Mutating a nanobody against a Salmonella integrase/recombinase

The target was an integrase/recombinase from Salmonella enterica, possibly a single domain of it: MKANPAKGVSAPKAPRHLPKNIDVDDVNRLLDIDLNDPLAVRDRAMLEVMYGAGLRLSELVGLDIKHLDLDTGEVWVMGKGSKERRLPIGRNAVTWIEHWLDLRGLFASDEEALFLSKLGKRIFRA

The starting nanobody, numbered sequentially along its chain, was: QVQLVESGGGSVQAGGSLRLSCAASGNVSSIYTIGWFRQAPGKEREGVAALHLRYRIPYYADSVKGRFTVSLDNAKNTVYLQMNSLKPEDTALYYCAASLRNTLLGLLDEDVYDYWGQGTQVTVSA

This is the structural model for those sequences.
Amino acid sequence: MKANPAKGVSAPKAPRHLPKNIDVDDVNRLLDIDLNDPLAVRDRAMLEVMYGAGLRLSELVGLDIKHLDLDTGEVWVMGKGSKERRLPIGRNAVTWIEHWLDLRGLFASDEEALFLSKLGKRIFRA
Amino acid sequence: QVQLVESGGGSVQAGGSLRLSCAASGNVSSIYTIGWFRQAPGKEREGVAALHLRYRIPYYADSVKGRFTVSLDNAKNTVYLQMNSLKPEDTALYYCAASLRNTLLGLLDEDVYDYWGQGTQVTVSA
């Protein structure tokens, strides 16, 4: 059943951006959850990965689908000296990546980037 | 246990098309990915294409991008490899394989795969 119970209910009014110095409980409360909003699901997955693996934003944006091992709960990134690094991302990040991957196809089918803009391209800060 | 049966191989002239089928049976709900591999005489077996079944994410070797397409008929538990614009260098024994690992990493690497079909011959004449 495709999200039908939640279709007629407006999502809680959450901020579109997070304050820089909030704790984990505040983040969870702010992102308490509209699973019918694919971009909110994406943003939660991005936050969990960045926090869990300690990624810089540029590293997070650079992740491709092929960098994920959900079986081991790891992400592979290019580290210093052109060496690949395997970083644990934690169970919460795996859960939210899976939620995002279930919805990601709505935006693109032939894009390598893990995290996409609403236009289906690699997400950008600019 | 998972069983895989390939079909659809044969002989075709260069520029032609073939569609291979990989029918899965047994514990099919445990399969995360179906991959296609090929082995030409005197060469090592190489990954050709793969499809992550839940997220419908395709993977292709560079040598076949744009010419081969992988797809799923979920009702028949069958993955297809549509091979267009065939070249003599595509001549090989083609295998399908199943991975029980929930990974998006290394899906053209045979080490990720747990079950293998017997292979179907594709011969492309000049």

Every structure and binding outcome described here was predicted by computation rather than measured.

Round 1 paired Y55L in the nanobody's CDR2 loop with L104I in CDR3, and the model found the variant far less likely to bind than the starting design. Y55 had rested against target L101 and D102, while L104 had nestled against target I65 and L68 and formed a backbone hydrogen bond with L68. The variant could not be placed reliably, so its contacts were unknown and neither mutation could be blamed alone.

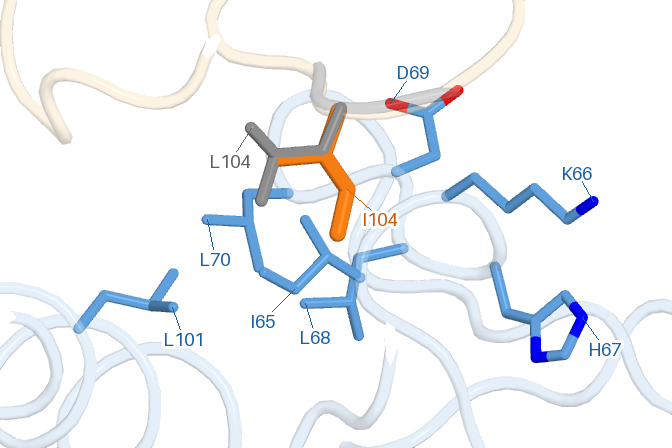
L104I laid onto the earlier pose, with the old side chain gray, the new one orange and target residues, including I65 and L68, blue. These views use one predicted model apiece and draw its polar contacts as dashes; the discussion ignores those that don't recur across predictions.

Round 2 tried T103V and L105W in CDR3, a combination predicted to be damaging. T103 had hydrogen-bonded to target D69 and the backbone of L68, whereas valine, which lacks a hydroxyl, only grazed D69 and D71. Tryptophan at 105 traded contact with target W76 for K66, and binder L104 lost its backbone bond to L68. The thinner hydrogen bonding may explain the result.

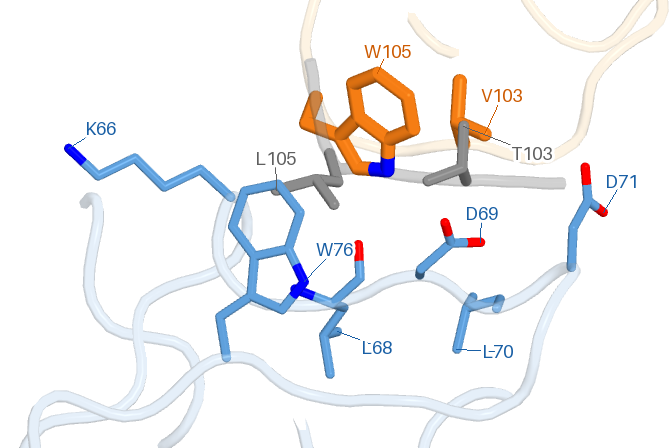
T103V and L105W beside target K66, L68, D69 and W76.

In round 3, Y55H in CDR2 and L107R in CDR3 made binding more likely, by the model, and this variant became the current lead. Histidine kept tyrosine's contact with target L101 and added hydrogen bonds to E98 and D102, acidic partners well suited to its ring nitrogens. Nearby, binder R54 gained a salt bridge to target E98, and binder I57 reached target L101. Position 107 went from no steady contact to a light touch on target I65. The contacts pointed to histidine as the main contributor, though it was not tested alone.

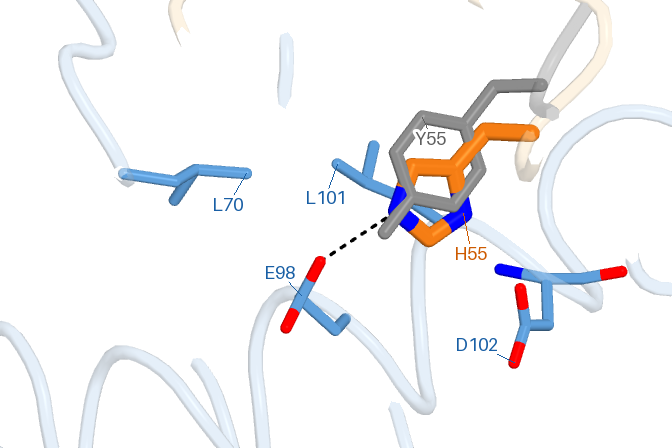
Y55H among target E98, L101 and D102.

Round 4 introduced N102D and L105P into CDR3 and was predicted to be severely damaging. Aspartate kept the backbone bonds to target L70 and D71, but replaced a hydrogen bond to target E98 with a close approach of like charges. L105 had lain against target H67, L68, D69 and W76, while proline merely brushed K66. The nanobody shifted, and its H55 lost the bond to E98. Repulsion and lost packing were both plausible causes.

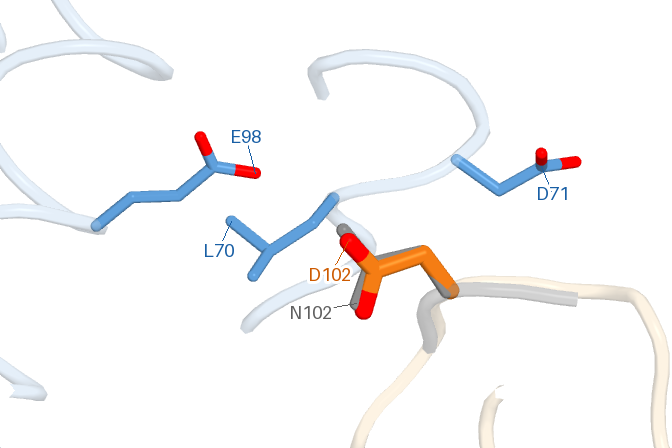
Binder mutation N102D near target L70, D71 and E98.

Round 5 made the single CDR2 mutation H55E, which left the nanobody far less likely to bind in the model. No dependable pose emerged. Histidine had hydrogen-bonded to target E98 and D102, so glutamate presumably brought a negative charge to a patch that was already acidic.

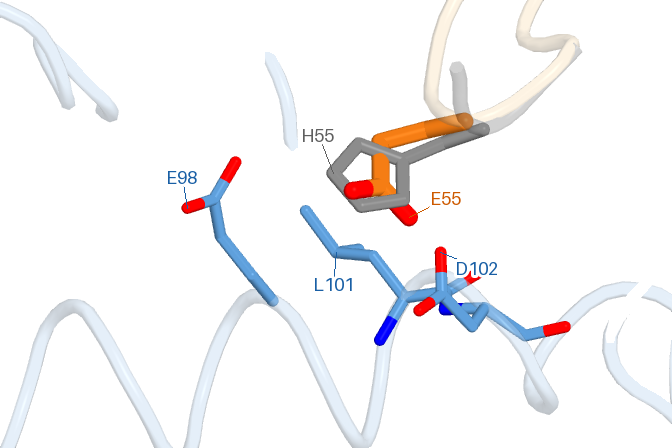
H55E laid onto the earlier pose, with target E98, L101 and D102.

The CDR3 mutations R101L and L104I, in round 6, were predicted to be highly damaging. In the current lead, R101 only skimmed target D71, while L104 sat against target I65 and L68. The variant had no trustworthy placement to compare. It had both lost a positive charge and changed the shape of a contacting side chain, and this round could not separate those effects.

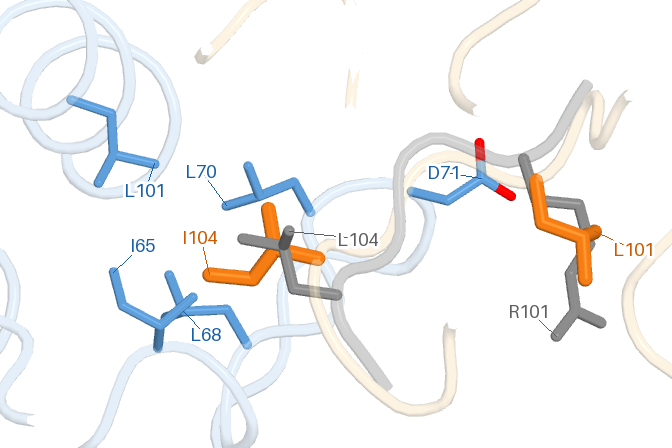
Binder mutations R101L and L104I laid onto the earlier pose, with target I65, L68 and D71.

Round 7 combined I31M in CDR1 with T103Y in CDR3, and modelled binding became much less likely. Neither residue at 31 touched the target consistently. Tyrosine at 103 still leaned on target D69 but lacked threonine's hydrogen bond to it. The pose moved, costing binder H55 its bond to target E98 and binder L105 its contact with H67. A bulky ring may have fitted poorly at 103, although an indirect effect of I31M remained possible.

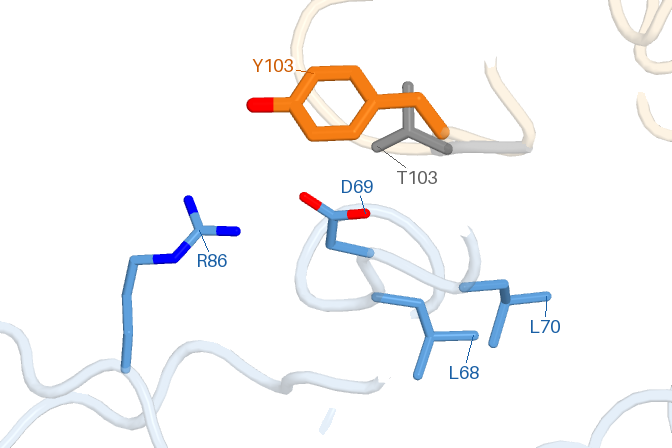
T103Y with target L68, D69, L70 and R86.

For round 8, CDR3 received L104D and L105F, which the model rated very damaging. The two leucines had covered a surface running from target I65 and L68 to W76, and no reliable complex was predicted without them. Burying aspartate's charge against hydrocarbon side chains is costly, making L104D the likelier culprit, but phenylalanine's share was unknown.

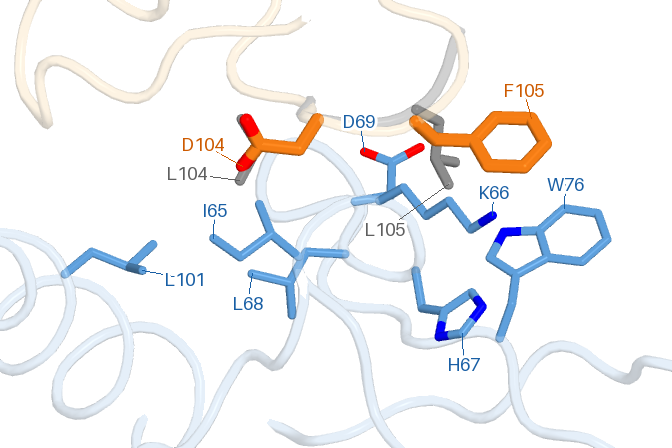
L104D and L105F near target I65, L68, D69 and W76.

Round 9 tested R101S alone in CDR3, and the predicted chance of binding fell sharply. Arginine and serine each made only glancing contact with target D71, so the local contacts did not explain the size of the drop. Elsewhere, binder H55 lost its bond to target E98, and binder N102 no longer pressed against target L70. Arginine may have supported the loop's shape or offered general attraction to this acidic surface.

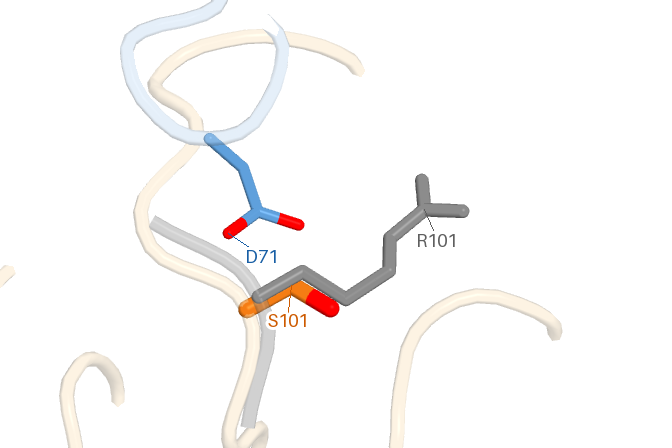
R101S beside target D71.

Round 10 changed CDR2 with R54Y and H55R, giving a design the model considered far less likely to bind. R54 had formed salt bridges with target E98 and D102, and H55 had hydrogen-bonded to the same residues. The variant's position was too uncertain to assign contacts. Moving the arginine along by one residue apparently could not replace that arrangement, suggesting that geometry mattered as well as charge.

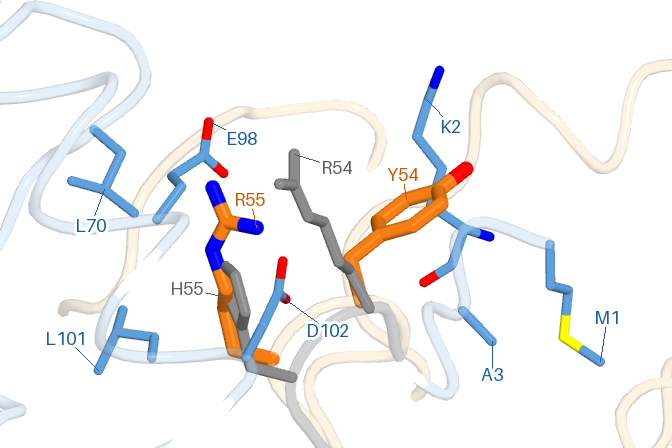
R54Y and H55R laid onto the earlier pose, with target E98, L101 and D102.

In round 11, L104Y and L105Y in CDR3 were predicted to be tolerated, with about the same prospect of binding. Y104 kept leucine's contacts and also reached target L101. Y105 stayed against target W76 and hydrogen-bonded to E84 and the L68 backbone, but gave up packing with H67, L68 and D69. As the pose shifted, binder H55 lost its bond to target E98 and binder I57 left L101, while other contacts formed with target D102 and D71. Gains and losses seemed to cancel, and the current lead was retained.

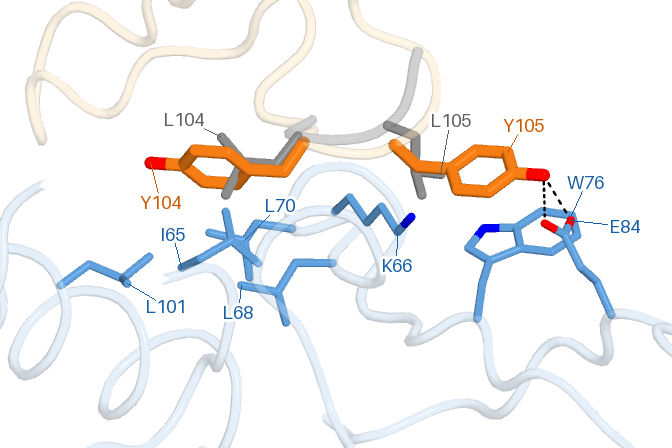
L104Y and L105Y among target I65, L68, W76, E84 and L101.

Round 12 made one CDR3 mutation, L105I, which was predicted to be advantageous and joined the current lead. Isoleucine met target H67, L68, D69 and W76 just as leucine had, while binder T103 lost its hydrogen bond to D69. These contacts did not account for the improvement, though a subtly better fit of the differently branched side chain was possible.

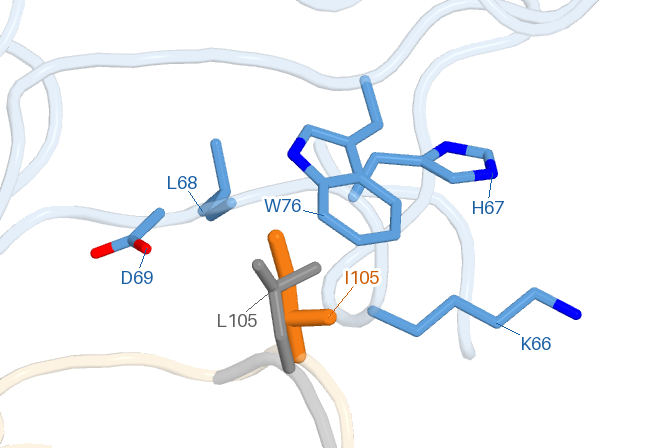
L105I with target H67, L68, D69 and W76.

With L104F and V112I in CDR3, the round 13 design was more likely to bind, according to the model, and both mutations were carried forward. Phenylalanine preserved the packing against target I65 and L68 and the backbone bond to L68, and extended to target L101. Position 112 had no steady contact before or after. Fuller coverage of the hydrophobic patch was the natural explanation, but a contribution from V112I could not be excluded.

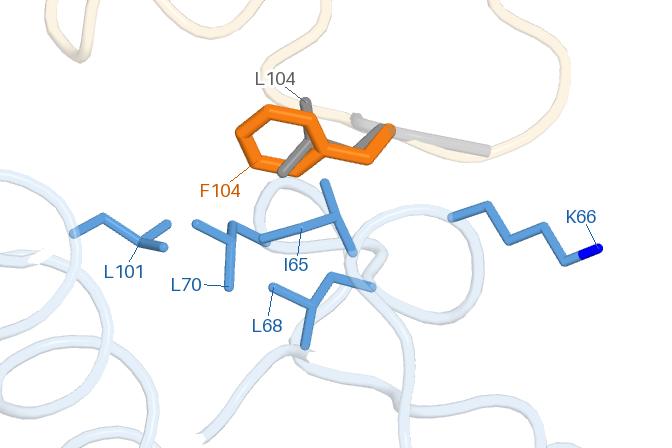
L104F beside target I65, L68 and L101.

Round 14 tried R101K in CDR3, which the model treated as neutral, so the current lead kept its arginine. Lysine likewise only brushed target D71, and binder Y32 picked up a contact with target K2. Set beside the serine result, this suggested that a long, positively charged side chain mattered here more than arginine in particular.

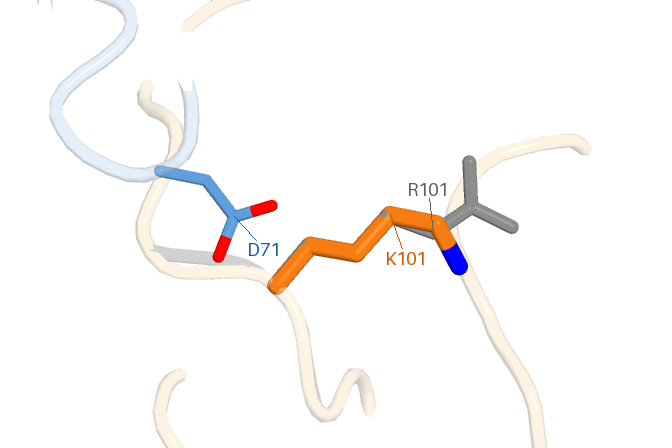
R101K near target D71, with the old binder laid onto the new pose.

Round 15 introduced F104I in CDR3, a mutation predicted to be strongly damaging. Isoleucine still touched target I65 and L68 but lost both the reach to L101 and the backbone bond to L68. Since leucine had held that bond at the same size, branching next to the backbone was a likely problem. This also fitted rounds 1 and 6, which had placed isoleucine here.

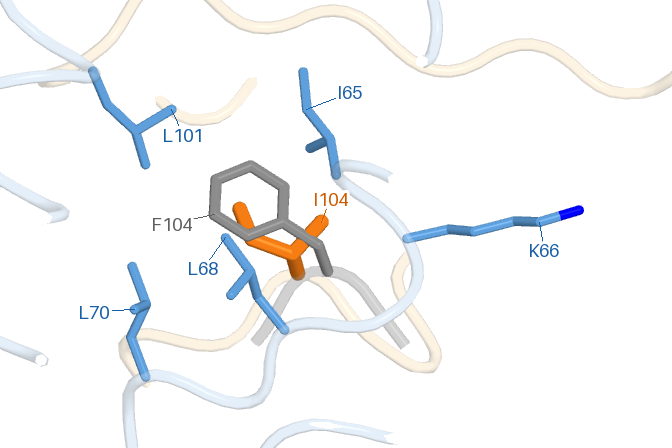
F104I with target I65, L68 and L101.

The best design overall came from round 13 and carried Y55H, L104F, L105I, L107R and V112I. The model placed it confidently and found it far more likely to bind than the starting nanobody.

Its sequence was: QVQLVESGGGSVQAGGSLRLSCAASGNVSSIYTIGWFRQAPGKEREGVAALHLRHRIPYYADSVKGRFTVSLDNAKNTVYLQMNSLKPEDTALYYCAASLRNTFIGRLDEDIYDYWGQGTQVTVSA

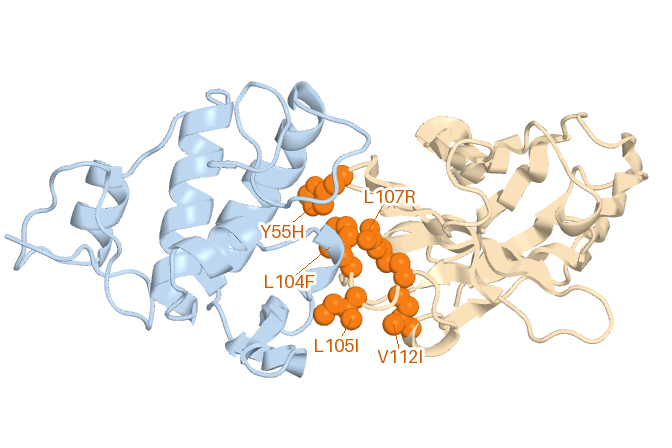
The whole final complex, with the target pale blue, the binder pale orange and side chains that differ from the start as orange spheres.

Against this target, the predictions favored a binder that met the acidic helix residues E98 and D102 with CDR2, using arginine at 54 and histidine at 55, while hydrophobic I57 covered target I65 and L101. In CDR3 they favored backbone hydrogen bonds along the target loop from L68 to D71, with neutral asparagine at 102 and small, polar threonine at 103. Position 104 did best with phenylalanine against target I65, L68 and L101, and position 105 with isoleucine against H67, L68, D69 and W76. Binder position 101 called for arginine or lysine despite its slight contact.

The clearest things to avoid, by the model, were glutamate at 55, serine at 101 and isoleucine at 104. Paired mutations also argued, less decisively, against acidic residues at 102 or 104, proline at 105, and replacing R54 or T103.